The target is an HPr family phosphocarrier protein from a Lachnospiraceae bacterium, and the binder is a nanobody, numbered sequentially along its chain.

Target sequence, possibly a single domain: MLKKTVTIGMANGLDANEIAVLVQKSCKYSASVHLQIGTKKVNAKSIMGMLNICEAKGTEITLICDGSDEEKALNDIAAYIESGK

Starting nanobody: QVQLQESGGGLVQPGGSLRLSCTASESDAIIASMGWYRQISGKERELVARIGRAGSRIDYSDSVKGRFTITRDNTKNTVYLQMNSLKRGDTAVYYCNANIVRRLRGYNIWGQGTQVTVSS

Predicted structure:
Amino acid sequence: MLKKTVTIGMANGLDANEIAVLVQKSCKYSASVHLQIGTKKVNAKSIMGMLNICEAKGTEITLICDGSDEEKALNDIAAYIESGK
Amino acid sequence: QVQLQESGGGLVQPGGSLRLSCTASESDAIIASMGWYRQISGKERELVARIGRAGSRIDYSDSVKGRFTITRDNTKNTVYLQMNSLKRGDTAVYYCNANIVRRLRGYNIWGQGTQVTVSS
């Protein structure tokens, strides 16, 4: 299991398009992927769960990856959240 | 297809108030954020206010902070903009916007616009 605190760097924050891309990226990995903001923890493979997290640019979130490809998942998803790329 | 129905625009004197509403039609799409943009004549469309699905993210442009309030009723798929202390500079076409997700793709959906005119 790997954890990393990331800051949302996307101009629109995590809104519809950004969340859709994030879910698609998360689903490519066998590792579990979760985002945590305060006490709220959400499965990043769940579109419904992620749409209840609509956070602005500059918000800090904790990325949690656990599984066989956890390092690859963490690096890819963290880079996306921080830059939108 | 999600469609947006706007209402509540009109003519008002400076210092007056208006309330805009925008209702999204039902569909297989999931509505993430909703909000209002405006286009002042001769200028590009600009954000006025935006609110997230859970109501936890509310963004206002600096020019309207303290005067406008955005709220959302998910049971009706409706967003409201309460505009108080209106100024002549608030005269614009106001467009409802919804960010939606359909089949893991994000889209921006726009209303046709409603005119708000602040004039004595």

The site spans helical target residues, including Ala16, Gln24, Ile47, Met48 and Leu51, and loops bearing Asn12, Asp15, Cys54 and Glu55. All structures and binding changes here come from computer prediction, not measurement. Each variant is built on and compared with the current lead, initially the starting nanobody.

Q: Binder Arg53, in CDR2, rests against target Leu51. What does replacing Arg53 with Gly do?

A: The replacement is predicted to be damaging, and no reliable pose emerges. Arginine's long stem probably covers the greasy leucine, which glycine cannot do.

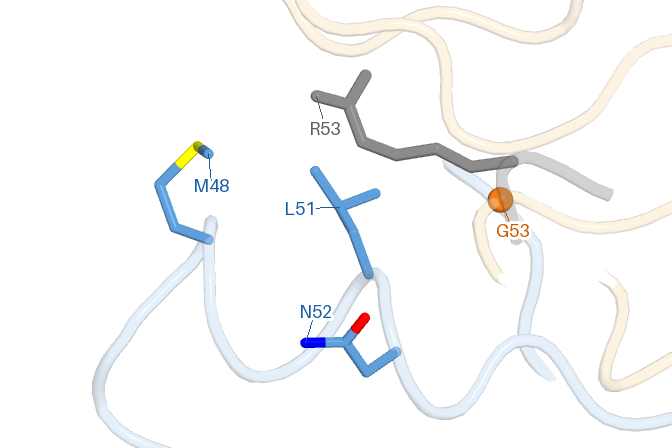
Arg53 to Gly near target Met48, Leu51 and Asn52, with the old side chain gray, the new orange and the target's residues blue. Dashes in these pictures mark polar contacts in a single prediction; the text counts only contacts that most of the models share.

Q: Binder Gly52, also in CDR2, grazes target Cys54. How does Gly52 to Leu fare?

A: It ranks lower, with an uncertain binding pose. A branched, nonpolar side chain may fit poorly against this target loop.

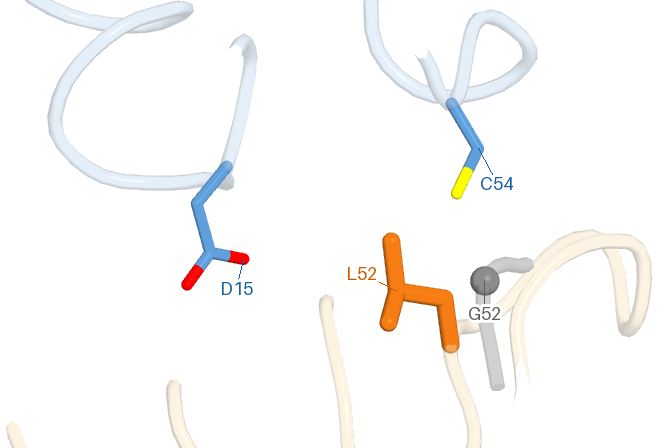
Gly52 to Leu beside target Asp15 and Cys54.

Q: In CDR3, binder Gly106 skims target Ala16, Asn17 and Ala20. What follows from Gly106 to Arg?

A: This variant ranks lower and cannot be placed with confidence. The loop may lie too close to the target helix to admit a side chain.

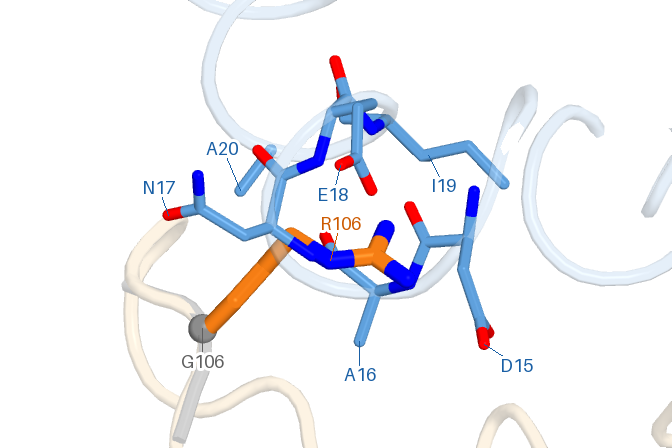
Gly106 to Arg, laid onto the earlier pose, near target Ala16, Asn17 and Ala20.

Q: Binder Ile30, in CDR1, sits against target Met48 and Leu51. What about Ile30 to Leu?

A: The replacement is predicted to be strongly advantageous, and this variant becomes the current lead. Leu30 keeps those contacts and reaches target Ile47. Leucine branches farther from the backbone, which probably suits this hydrophobic patch. Elsewhere, binder Ser56 gains a hydrogen bond to target Glu55, as does the Gly106 backbone to target Asn17, while binder Val101 leaves Leu51 and binder Leu104 leaves Ile47.

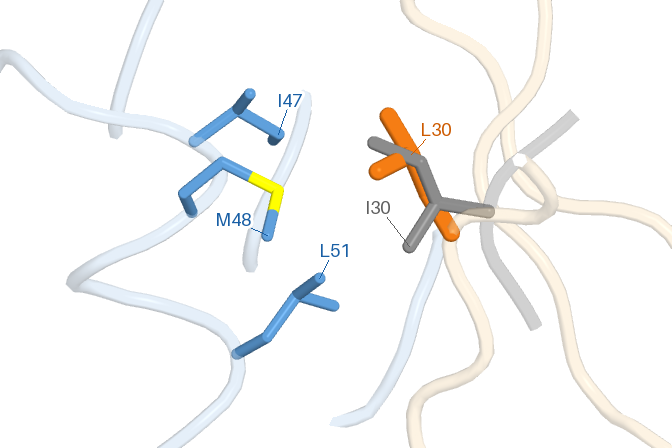
Ile30 to Leu against target Ile47, Met48 and Leu51.

Q: Binder Gly52 still only brushes target Cys54. How does Gly52 to Asn compare?

A: It ranks lower. Asn52 lies against Cys54 and hydrogen-bonds to its backbone, but binder Arg57 loses that cysteine and binder Gly106 loses its bond to target Asn17. In this background, the losses seem to outweigh the gain.

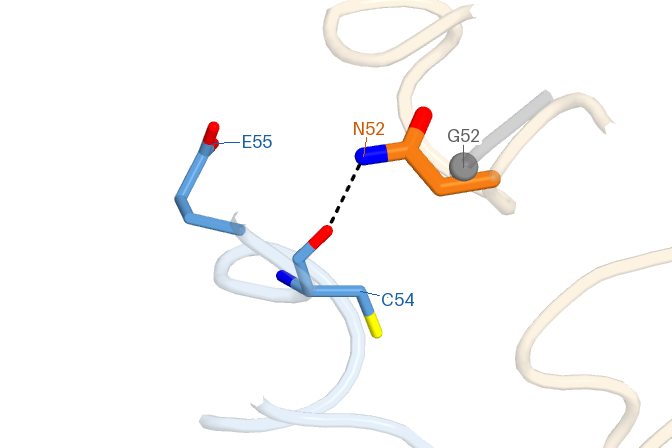
Gly52 to Asn beside target Cys54 and Glu55.

Q: Binder Gly52 lies near target Cys54, and the Gly106 backbone bonds to target Asn17. What if Gly52 to Asp accompanies Gly106 to Leu?

A: The pair is predicted to be severely damaging, leaving no dependable pose. Aspartate could be repelled by the target's acidic loops, and leucine could crowd the helix; either might be responsible.

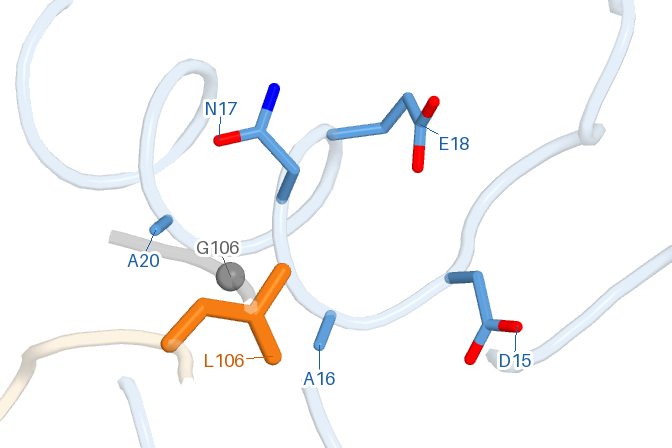
Gly106 to Leu, laid onto the earlier pose, near target Ala16, Asn17 and Ala20.

Q: Binder Val101, in CDR3, nestles against target Ala16 and Ile47. What does Val101 to Arg do?

A: The variant ranks far lower, and its placement is unresolved. A long, charged side chain probably suits this compact, nonpolar spot poorly.

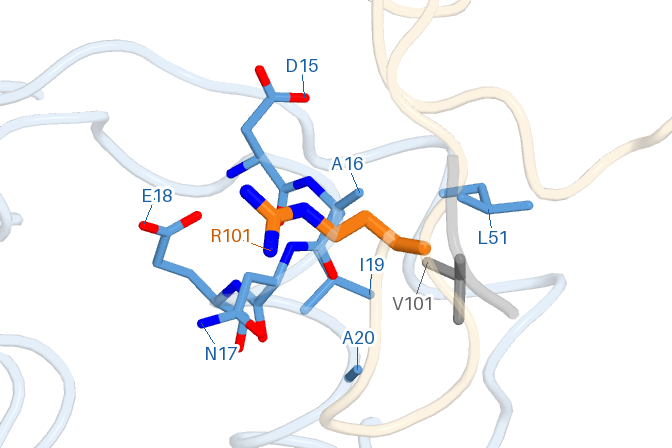
Val101 to Arg, laid onto the earlier pose, near target Ala16, Ile19 and Leu51.

Q: Binder Gly52 grazes target Cys54, while binder Leu104 touches target Gln24 and bonds to it through the backbone. How do Gly52 to Asp and Leu104 to Tyr fare together?

A: They rank far lower, without a credible pose. Asp52 is again suspect, but the rigid tyrosine ring could also fit badly.

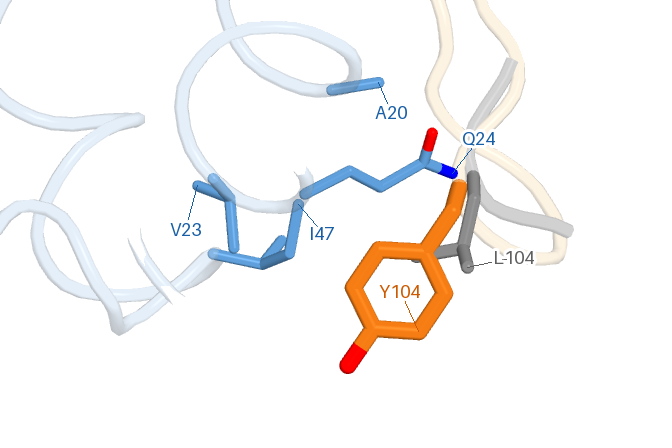
Leu104 to Tyr near target Ala20, Val23, Gln24 and Ile47.

Q: Binder Ser33 hydrogen-bonds to target Asp15, and binder Arg50 forms a salt bridge with it. What comes of Ser33 to Tyr with Arg50 to Asn?

A: The combination is predicted to be damaging. Tyr33 leans on target Asp15 and Cys54, but Asn50 holds no lasting contact. Binder Ser56 also loses its bond to target Glu55, and binder Asn99 leaves Asp15. Depriving the aspartate of its positive partner is a plausible cause, though not isolated here.

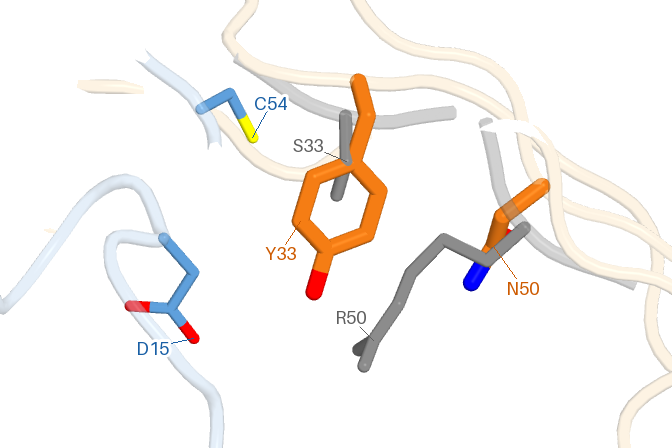
Ser33 to Tyr and Arg50 to Asn near target Asp15 and Cys54.

Q: Binder Arg50 pairs with target Asp15, while binder Arg57 bonds to the backbone of target Asn12 and lies along Cys54, Glu55 and Ala56. What about Arg50 to Tyr plus Arg57 to Leu?

A: This variant ranks far lower and finds no convincing pose. Removing both positive charges probably leaves the acidic loops poorly matched.

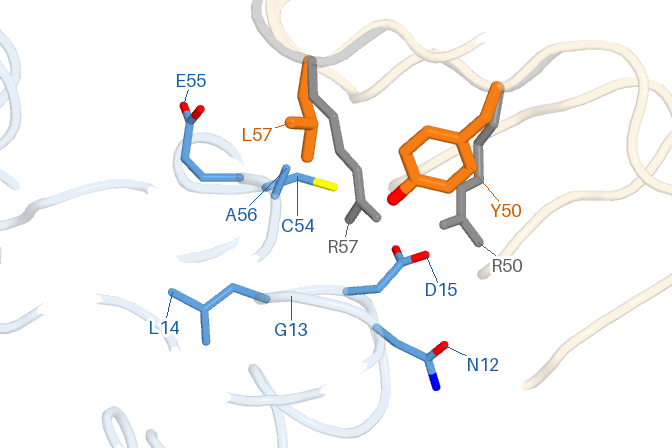
Arg50 to Tyr and Arg57 to Leu, laid onto the earlier pose, near target Asn12, Asp15 and Glu55.

Q: Binder Ala32 sits against target Asp15 and Ala16, and binder Ile100 just reaches Ala16. What follows from Ala32 to Lys with Ile100 to Asp?

A: Severe damage is predicted, and the pose is uncertain. Lysine may be too large for alanine's space, or aspartate may unsettle CDR3.

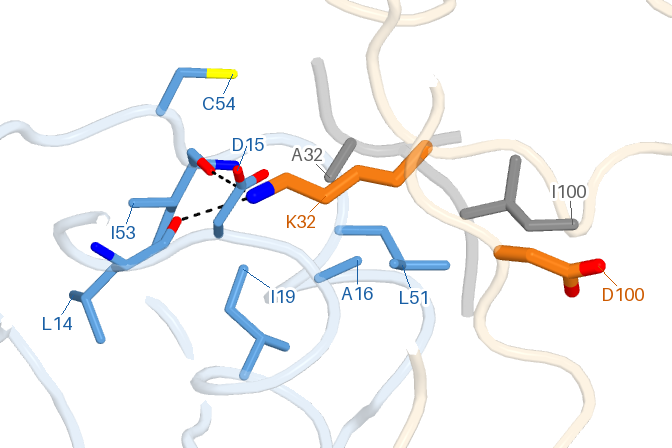
Ala32 to Lys and Ile100 to Asp near target Asp15, Ala16 and Leu51.

Q: Binder Arg105, in CDR3, lightly touches target Asn17 and Ala20. How does Arg105 to Val fare?

A: It ranks lower. Val105 brushes only Ala20, a small change in contacts that does not readily explain the result.

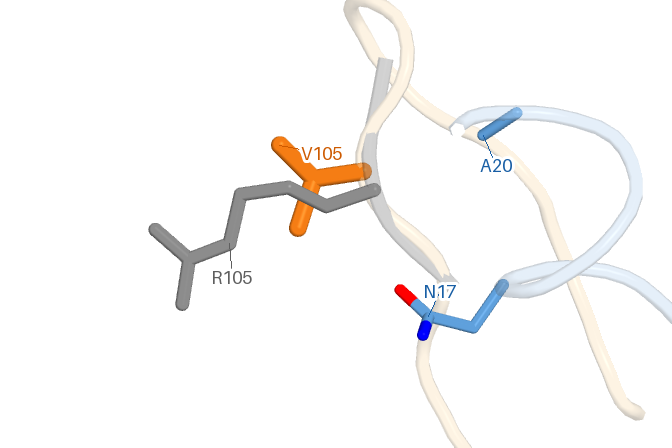
Arg105 to Val near target Asn17 and Ala20.

Q: Binder Ile31 skims target Leu51, and the Gly106 backbone bonds to target Asn17. What do Ile31 to Leu and Gly106 to Asp do together?

A: They rank far lower, with no trustworthy pose. Crowding at binder position 106 would fit the earlier variants, although Leu31 may contribute.

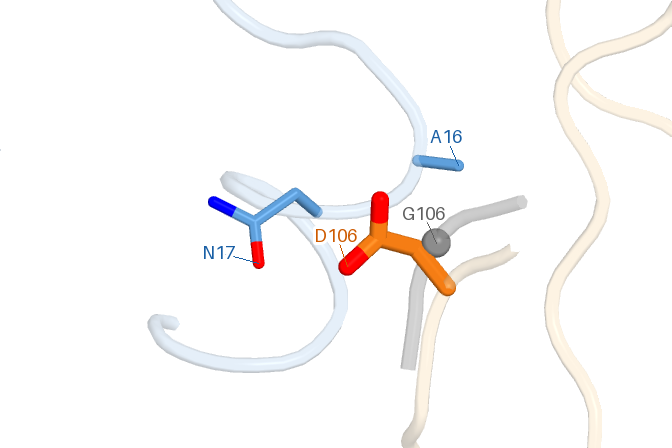
Gly106 to Asp beside target Ala16 and Asn17.

Q: Binder Ile58 has no regular target contact, while binder Leu104 touches and backbone-bonds to target Gln24. What about Ile58 to Thr with Leu104 to Met?

A: The pair is predicted to be advantageous, and both replacements enter the current lead. Met104 retains the Gln24 interactions and extends to target Ala20 and Val23, while Thr58 stays clear of the target. Flexible methionine may mold to the helix better, but its effect is not separated from threonine's.

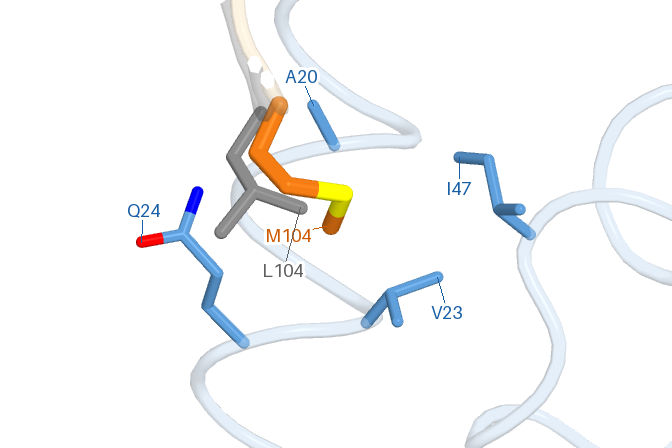
Leu104 to Met near target Ala20, Val23, Gln24 and Ile47.

Q: Binder Ser33 hydrogen-bonds to target Asp15, and binder Gly52 grazes target Cys54. How do Ser33 to Leu and Gly52 to Asn fare together?

A: This variant ranks higher and becomes the current lead. Leu33 rests on Asp15, while Asn52 hydrogen-bonds to the Cys54 backbone and to target Glu55. Binder Arg57 leaves Cys54 and gains a salt bridge with Asp15, which loses touch with binder Ala32 and Asn99. The reorganized polar network may explain the gain. Asn52 alone ranks lower on an earlier lead, so its value seems to depend on context.

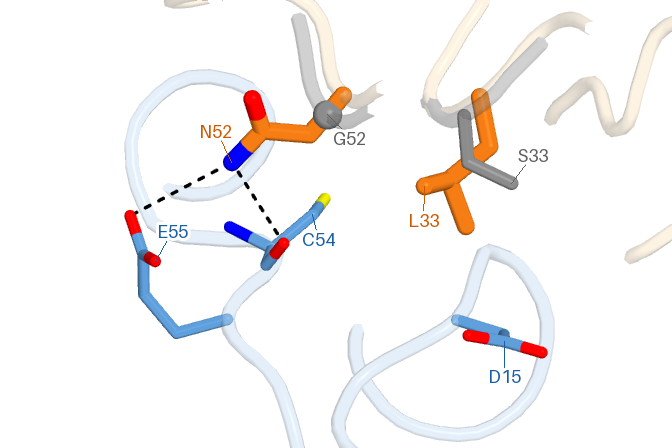
Ser33 to Leu and Gly52 to Asn near target Asp15, Cys54 and Glu55.

Q: Binder Ile31 brushes target Leu51, and binder Ser56 hydrogen-bonds to target Glu55. What comes of Ile31 to Thr with Ser56 to Asp?

A: The combination is predicted to be severely damaging. Thr31 drifts out of contact, and Asp56 only grazes target Lys40. Binder Leu33 gains target Cys54, but both salt bridges to target Asp15 vanish, as does the bond from binder Asn52 to Glu55. Repulsion between Asp56 and Glu55 could be responsible, though Thr31 cannot be excluded.

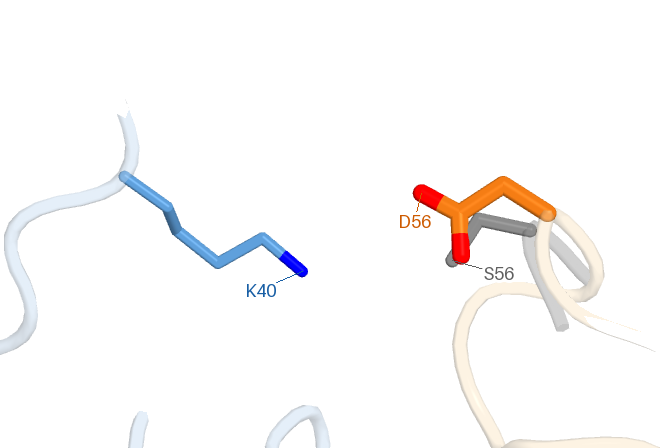
Ser56 to Asp near target Lys40, with the old binder laid onto the new pose.

Q: Binder Arg57 pairs with target Asp15, bonds to the Asn12 and Glu55 backbones and lies along Glu55 and Ala56; binder Ile100 skims target Ala16. What about Arg57 to Val with Ile100 to Arg?

A: They rank far lower. Val57 merely brushes target Cys54, Glu55 and Ala56, and Arg100 still only skims Ala16. Binder Arg50 now touches Asn12 but loses its salt bridge, while binder Asn52 and Ser56 lose their bonds to Glu55. Arg57 may hold this network together, although the paired replacement prevents firm attribution.

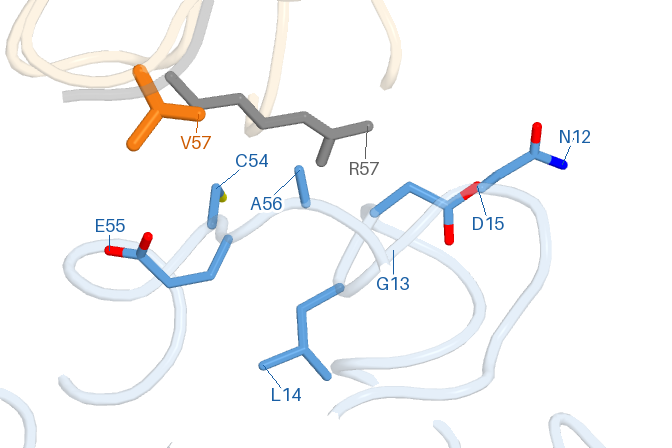
Arg57 to Val near target Asn12, Asp15, Cys54, Glu55 and Ala56.

Q: Binder Gly106 now lightly touches target Ala16 and Asn17. What does Gly106 to Ala do?

A: It ranks lower, even though Ala106 presses against both residues and binder Arg57 gains a bond to the backbone of target Leu14. Even a methyl group may crowd this spot or restrict the loop's shape.

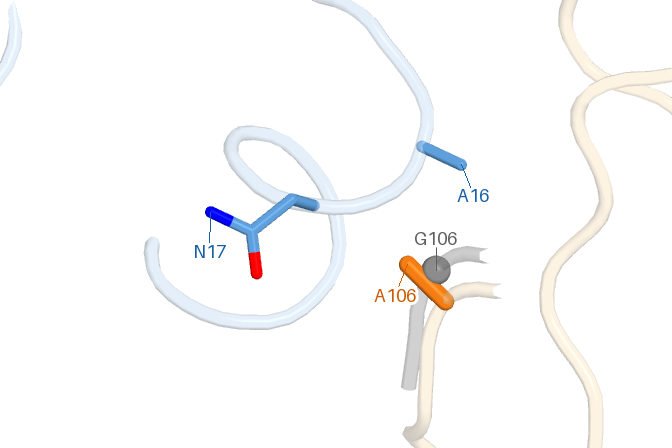
Gly106 to Ala beside target Ala16 and Asn17.

Q: Binder Leu30 covers target Ile47, Met48 and Leu51. How does Leu30 to Ile compare?

A: The replacement is predicted to be damaging. Ile30 touches the same residues, and binder Leu33 and Asn52 settle against target Cys54, but Asn52 loses its bond to target Glu55. Leucine's advantage probably lies in its shape, since the two side chains are similarly hydrophobic.

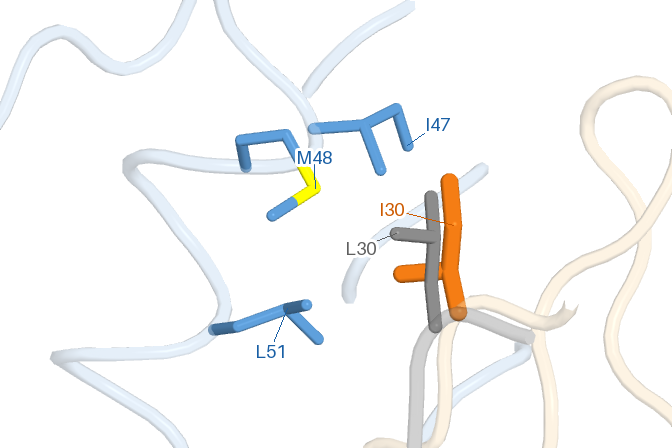
Leu30 to Ile against target Ile47, Met48 and Leu51.

The best design overall carries Ile30 to Leu, Ser33 to Leu, Gly52 to Asn, Ile58 to Thr and Leu104 to Met. It ranks far higher than the start and has a confidently predicted interface.

Final sequence: QVQLQESGGGLVQPGGSLRLSCTASESDALIALMGWYRQISGKERELVARINRAGSRTDYSDSVKGRFTITRDNTKNTVYLQMNSLKRGDTAVYYCNANIVRRMRGYNIWGQGTQVTVSS

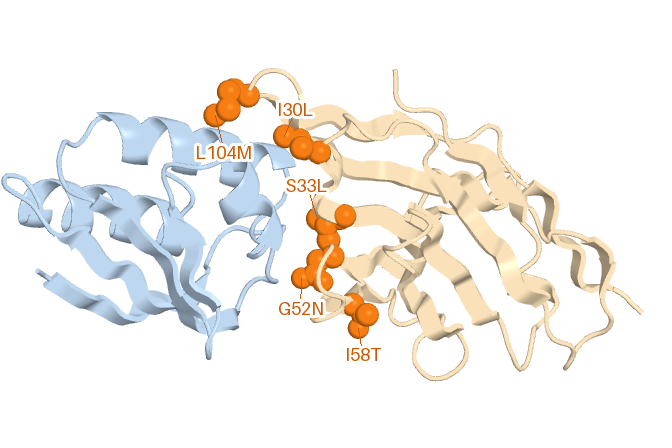
The whole final complex, with the target pale blue, the binder pale orange and side chains that differ from the start as orange spheres.

On the target's helices, the predictions favor well-fitted nonpolar contact: binder Leu30 over Ile47, Met48 and Leu51, binder Arg53 alongside Leu51, and compact binder Val101 against Ala16 and Ile47. Binder Met104, seen only with Thr58, suits the surface around target Ala20, Val23 and Gln24.

At the target's loops, they favor positive charge and hydrogen-bond donors: binder Arg50 and Arg57 facing Asp15 and the Asn12 backbone, and binder Ser56 and Asn52 facing Glu55, with Asn52 favored only in the company of Leu33. They also favor keeping binder Gly106 and Arg105. They disfavor charged bulk at binder position 101 and, on the weaker evidence of paired replacements, lysine at 32, aspartate at 52 or 56, and loss of Arg50 or Arg57.